# Nanobody variants against a Rhodospirillaceae DUF4258 protein

The binder, a nanobody, covered a charged surface on a DUF4258 domain-containing protein from Rhodospirillaceae, where acidic and basic side chains surround a few hydrophobic ones. All structures and outcomes here came from a predictive model, and real binding may differ.

Target sequence: MARRNVPTPIFPAHTKRLHALVSAHDCGFKYTFHALEEMTKADILRNDVEYVLRRATVQKVEQNQFEETWNCVGSDMDERRLEIVVVAYEREIKIKIITAWVRRP

Starting nanobody, numbered sequentially: DVQLVESGGGVVQPGGSLRLSCVASGYTYKFRAIGWYRQAPGKEREKVAHIHSDGKTVYADSAKGRFTISRDESKNTVYLQMNSLRPEDTAAYYCRAITNDNREKYWGQGTLVTVSS

Computed backbone of the complex, before any changes:
Amino acid sequence: MARRNVPTPIFPAHTKRLHALVSAHDCGFKYTFHALEEMTKADILRNDVEYVLRRATVQKVEQNQFEETWNCVGSDMDERRLEIVVVAYEREIKIKIITAWVRRP
Amino acid sequence: DVQLVESGGGVVQPGGSLRLSCVASGYTYKFRAIGWYRQAPGKEREKVAHIHSDGKTVYADSAKGRFTISRDESKNTVYLQMNSLRPEDTAAYYCRAITNDNREKYWGQGTLVTVSS
């Protein structure tokens, strides 16, 4: 890997919080119906999502009136680049998967 | 016509070991990746370990440190050495091969692993 062009995470604080949350022993993973539909289309398993989120960087943060969403990007065990949109509930030690897809150029 | 045949499953006590084999037969391509999946009763199938054509290995977090995937190209065989087995490793274990375009997927029929105490 060429080190002079190593990208930095856009949101390093959110990335640290993501890893702390998903590495908690009792972290609950919840999936919306939409996320499960998109995962089926892309052959993304739940343990792909968990694998990626433990290793991903947060590359986008969006805020609405009720929830903050994080776009988490990383590679799965098949070396596919996945993007996973989540809502983190840090007090409840839960993470909700809103959607996921395989990134394409 | 490619076929994948798994073997080596059985019943073991916690802390025990098993070695699974996946033999490829028929017309054989060089696959992009070949590896192991498992499915426990009432649970979704999950990835366990893969070996890529360049020899790189990747493990699910539940397998890392306990399982070792390896390949013997002269026998068209991929192995999964499973050590320190736990009751939660109880599942049907399936071999899967993936072509370079990620469109052709070949599955074995599975071999049952039961870890009980």

The binder's framework lay against target L45, R46, N47 and D48, with binder K47 forming salt bridges to target D48, D76 and D78. CDR2 covered target Y51 and M77 through E79, while CDR3 reached target D43. Each variant was compared with its parent, the best design up to that point.

## H50->Y + V58->Y + K105->N

This variant was predicted to bind far less strongly. In CDR2, H50 had grazed target M77 and D78, and V58 had rested against Y51 and M77. In CDR3, K105 had paired with target D43. No reliable complex emerged, perhaps because of crowding by the tyrosines or the lost charge.

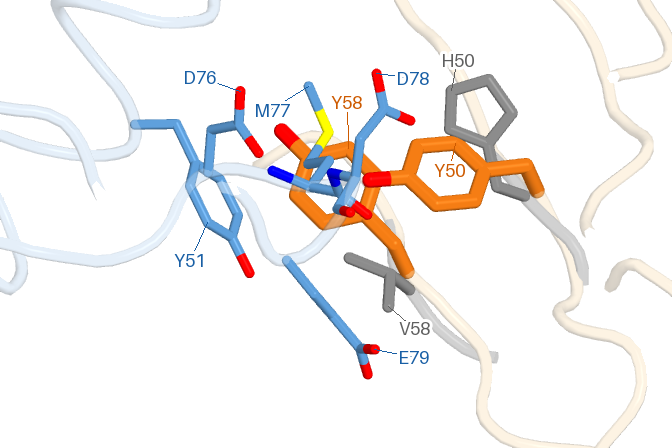
H50->Y + V58->Y on the parent's pose near target Y51, M77 and D78, with old side chains gray, new ones orange and target residues blue. Each close-up shows one of several predicted models, with close polar atoms joined by dashes; a bond that most other predictions lack is treated as absent in the text.

## Y59->I + I98->N + N102->Y

Predicted binding stayed about level. In CDR3, Y102 reached target D78 and hydrogen-bonded to its backbone, and R96 gained a salt bridge there. However, N98 lost a faint D78 contact, CDR2 I59 only brushed target Y51, and binder A60 left M77. Gains and losses may have cancelled.

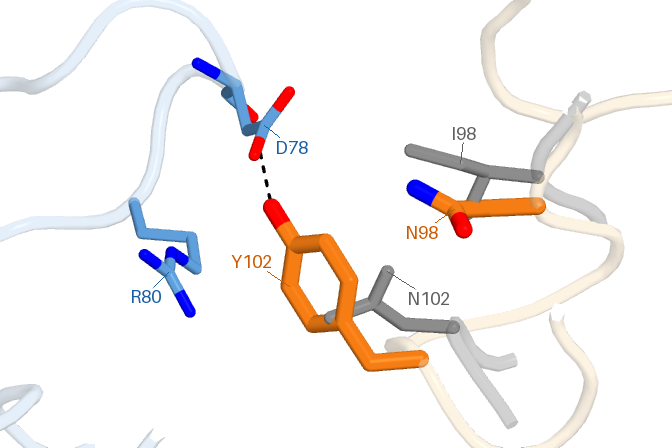
N102->Y + I98->N near target D78 and R80.

## R32->G + K56->R + Y59->K + N102->Q

With these mutations, the modelled binder gripped the target far worse and found no dependable pose. CDR1 R32 and CDR3 N102 had made no lasting contact, while K56 and Y59 had only skimmed the target, so the contacts did not explain the drop.

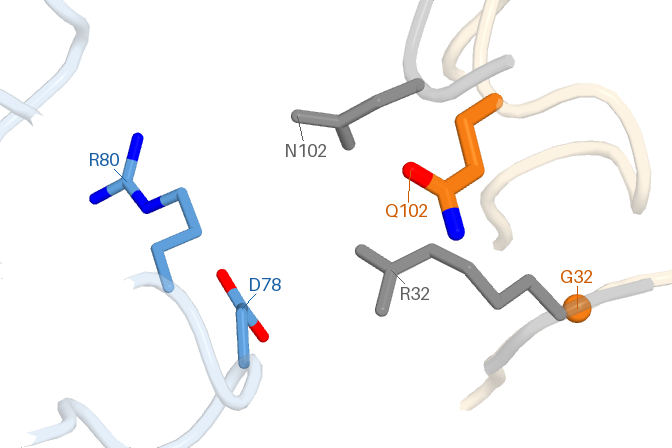
N102->Q + R32->G on the parent's pose, near target D78 and R80.

## Y59->W + R96->D + K105->M

The variant was expected to bind much more weakly, and its placement was uncertain. Besides enlarging peripheral Y59, it removed both CDR3 partners of target D43. Putting an aspartate there plausibly turned attraction into repulsion.

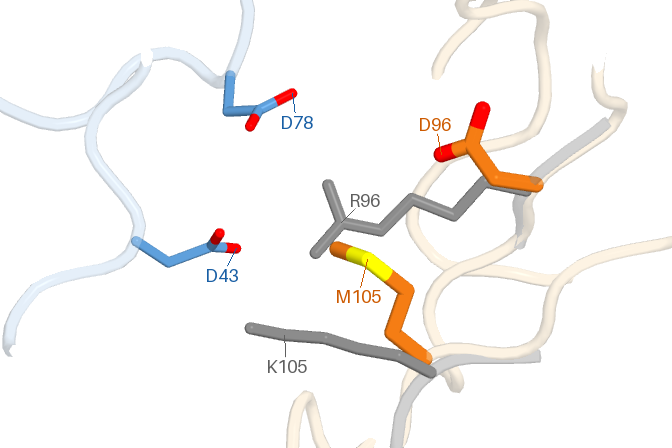
K105->M + R96->D on the parent's pose, near target D43 and D78.

## V58->Y + Y59->W + N102->Y + K105->F

Computed binding fell steeply, leaving no trustworthy complex. Y102 had been tolerated earlier. Likelier causes were the added CDR2 bulk beside target Y51 and M77, or the phenylalanine that could not replace K105's salt bridge to D43.

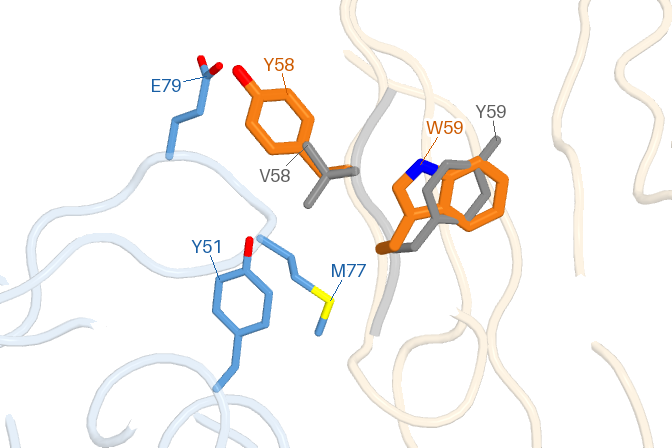
V58->Y + Y59->W on the parent's pose, near target Y51, M77 and E79.

## H50->F + Y59->A + R96->W

The binder was predicted to hold far more poorly, with no settled orientation. Nonpolar rings replaced H50, near target D78, and R96, the partner of D43, which may have left those carboxylates unsatisfied. Y59 also lost its light touch on target Y51 and M77.

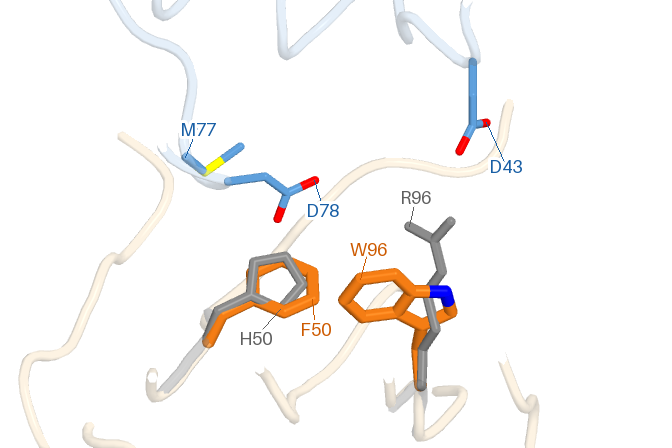
R96->W + H50->F on the parent's pose, near target D43, M77 and D78.

## Y59->F + R96->G + I98->V

This variant was modelled as binding far less tightly and could not be placed reliably. Y59->F and I98->V were conservative changes at marginal contacts. Suspicion therefore fell on G96, which gave up the salt bridge to target D43 and may have loosened CDR3.

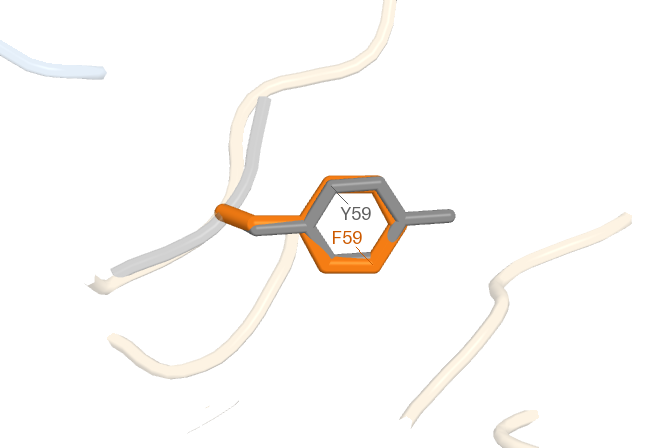
Y59->F on the parent's pose, with no target residue close enough to draw.

## Y29->S + R32->K + V58->I + D101->K

Expected binding was essentially unchanged. Binder positions 29, 32 and 101 stayed off the interface. The longer I58 kept target Y51 and M77 and reached E79. Binder K56 also met E79 and R96 paired with D78, but H52 slipped off D78 and A60 off M77, possibly offsetting those gains.

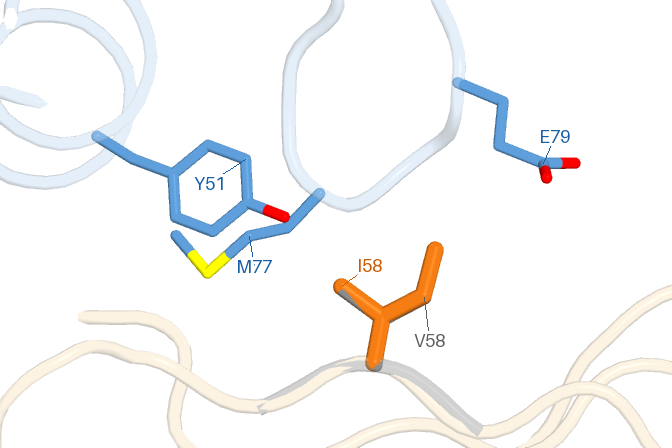
V58->I beside target Y51, M77 and E79.

## H50->D + H52->Y + K105->N

The modelled grip was much worse, and no credible pose remained. In CDR2, H52 had hydrogen-bonded to the target M77 backbone and lain against D78 and E79. Replacing it, adding negative charge near D78 and removing K105's link to D43 could each have contributed.

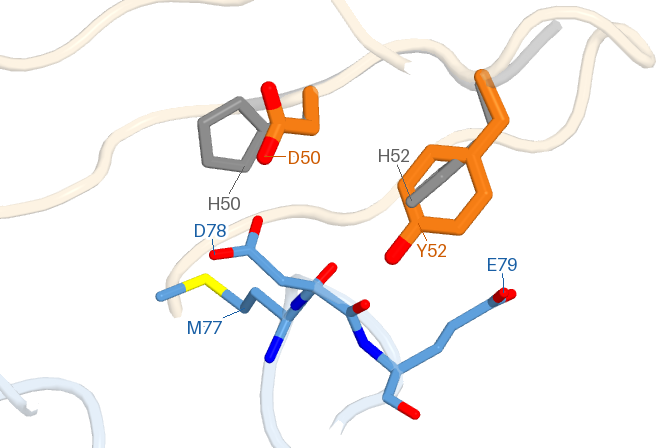
H52->Y + H50->D on the parent's pose, near target M77, D78 and E79.

## R32->L + K56->I + Y59->V + I98->S

This variant was predicted to bind less strongly. I56 and S98 lost slight contacts with target E79 and D78, respectively, V59 still grazed Y51 and M77, and L32 made no stable contact. Although R96 gained a bridge to D78, removing positive charge near an acidic patch may have cost more.

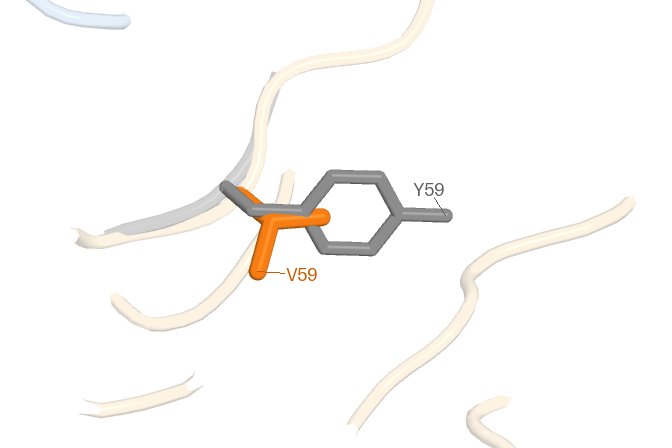
Y59->V, with no target residue near enough to show.

## V58->G + R96->L + K105->P

Predicted binding dropped sharply, and the complex was poorly defined. Glycine removed the side chain covering target Y51 and M77, while neither leucine nor proline could pair with D43. Hydrophobic and ionic anchors were thus lost together.

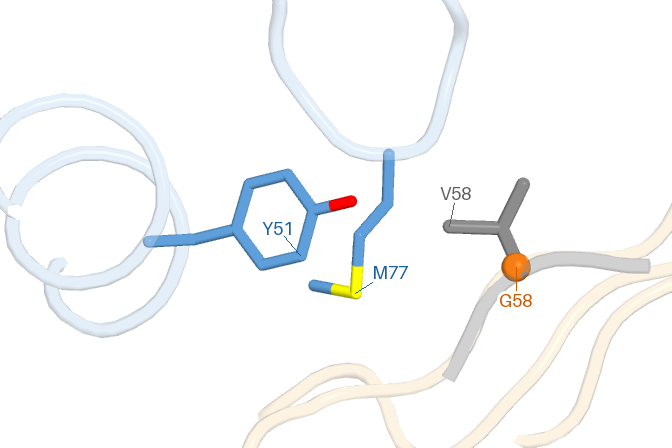
V58->G on the parent's pose, near target Y51 and M77.

## R32->D + H52->F + Y59->R

The binder was expected to grip far worse, and it had no convincing pose. F52 could not keep the histidine's hydrogen bond to target M77, D32 added negative charge that might repel D78, and R59 put a charge near Y51 and M77. Their effects could not be separated.

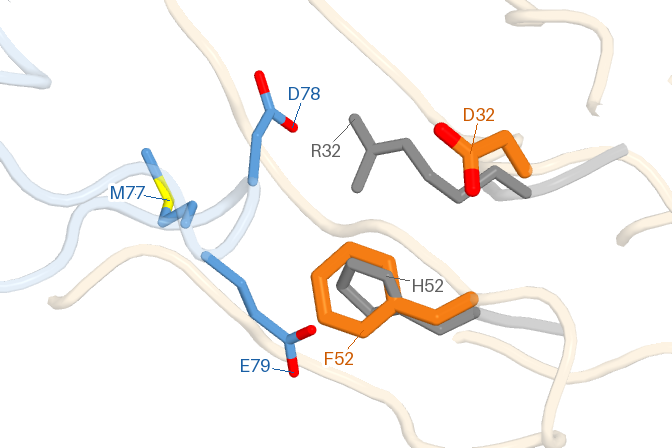
H52->F + R32->D on the parent's pose, near target M77, D78 and E79.

## R32->K + Y59->N + R96->Q + N102->I

The variant was computed to bind more weakly. K32 and I102 stayed clear of the target, and N59 remained marginal. Neutral Q96 lost the salt bridge to target D43, a plausible cause, and binder H52 lost contact with D78. The pose survived, so R96 was not strictly required for it.

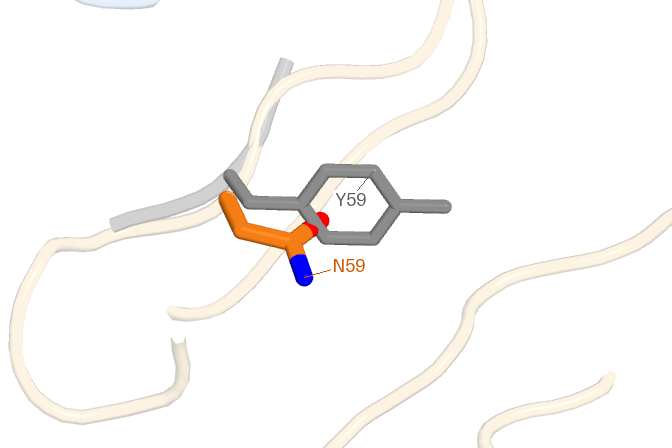
Y59->N, with no target residue within drawing range.

## V58->S + Y59->H + I98->W

Computed binding went down heavily, with no dependable placement. Small, polar serine was probably a poor cover for target Y51 and M77. Tryptophan near D78, which I98 had only brushed, or the change at peripheral Y59 may also have mattered.

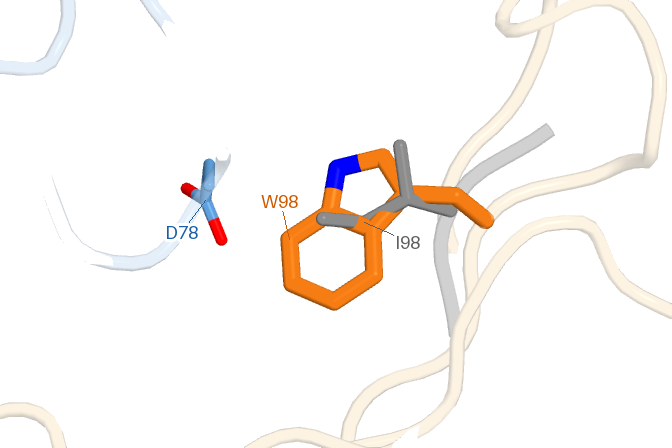
I98->W on the parent's pose, near target D78.

## Y29->S + A33->Y + H52->F

With these mutations, the modelled binder gripped far better and became the new parent. In CDR1, A33 had made no steady contact, whereas Y33 lay against target D78 and hydrogen-bonded to it. F52 lost the bond to the M77 backbone but still covered D78 and E79, and binder K56 settled against E79.

S29 remained off the interface. Since Y29->S and H52->F had each appeared without a gain, Y33 was the likeliest contributor, though it was never tested alone.

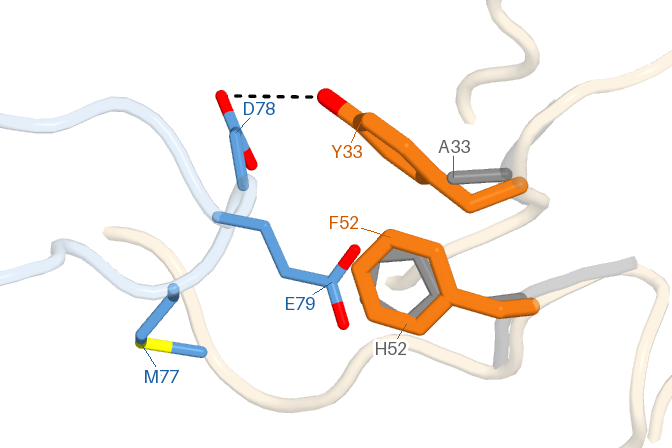
H52->F + A33->Y beside target M77, D78 and E79.

## T28->I + H50->N + V58->I + I98->V

This variant was predicted to bind more strongly, and it replaced the parent. In that parent, H50 had hydrogen-bonded to target D78 and the M77 backbone. The smaller N50 kept both bonds while giving up packing against M77.

I58 again extended to target E79, binder K47 gained contacts with D76 and D78, and R96 bridged to D78. I28 and V98 made no lasting contact. A closer fit around the acidic patch may explain the gain, but no mutation was isolated.

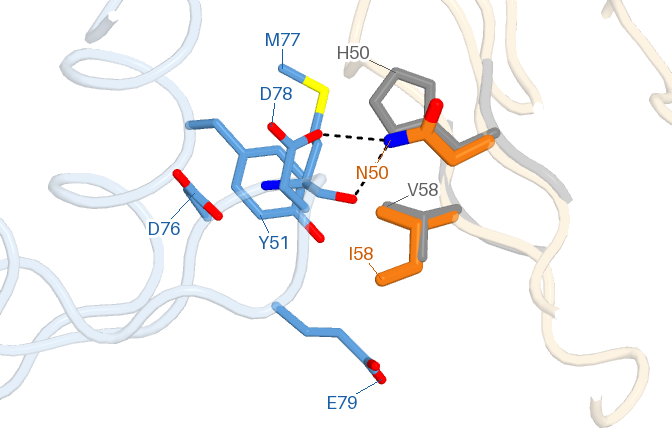
V58->I + H50->N beside target Y51, M77, D78 and E79.

## N50->S + F52->E + Y59->H

Predicted binding fell far below the parent's, and the pose became unreliable. Serine may have been too short for N50's hydrogen bonds to target M77 and D78. Glutamate replaced the ring covering D78 and E79 with a like charge, while H59 altered only a marginal contact.

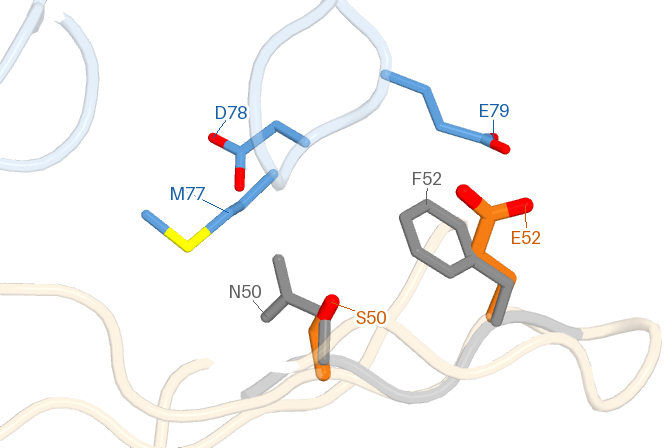
F52->E + N50->S on the parent's pose, near target M77, D78 and E79.

## The final design and the target's preferences

The best design carried T28->I + Y29->S + A33->Y + H50->N + H52->F + V58->I + I98->V. It was confidently placed and predicted to bind far better than the start.

Final sequence: DVQLVESGGGVVQPGGSLRLSCVASGYISKFRYIGWYRQAPGKEREKVANIFSDGKTIYADSAKGRFTISRDESKNTVYLQMNSLRPEDTAAYYCRAVTNDNREKYWGQGTLVTVSS

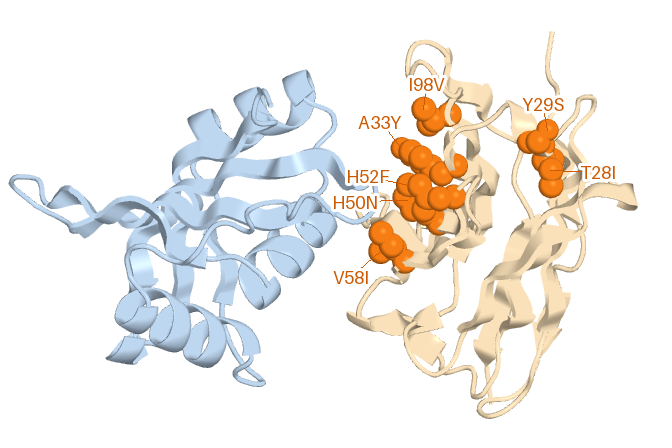
The final complex, with the target pale blue, the binder pale orange and the side chains changed from the start as orange spheres.

The predictions favored surrounding target D78 with hydrogen-bond donors and positive charge. Binder Y33 and N50 bonded to it, R32 reached its backbone, and K47 and R96 formed salt bridges. Next to these, they favored an aromatic ring at binder 52 over target D78 and E79, a lysine at 56 facing E79, and valine or isoleucine at 58 against Y51 and M77.

They also favored keeping binder R96 and K105, the original partners of target D43. Every variant replacing either fared worse, although K105 made no steady contact in the final model. The framework contacts were never mutated, including binder Y37 on target L45, E44 with R46, and D61 with R54 and R55.

The changes to avoid, judging from these combined mutations, were acidic residues at binder 32, 50, 52 or 96, tyrosine or phenylalanine at 50, and tiny or aromatic side chains at 58.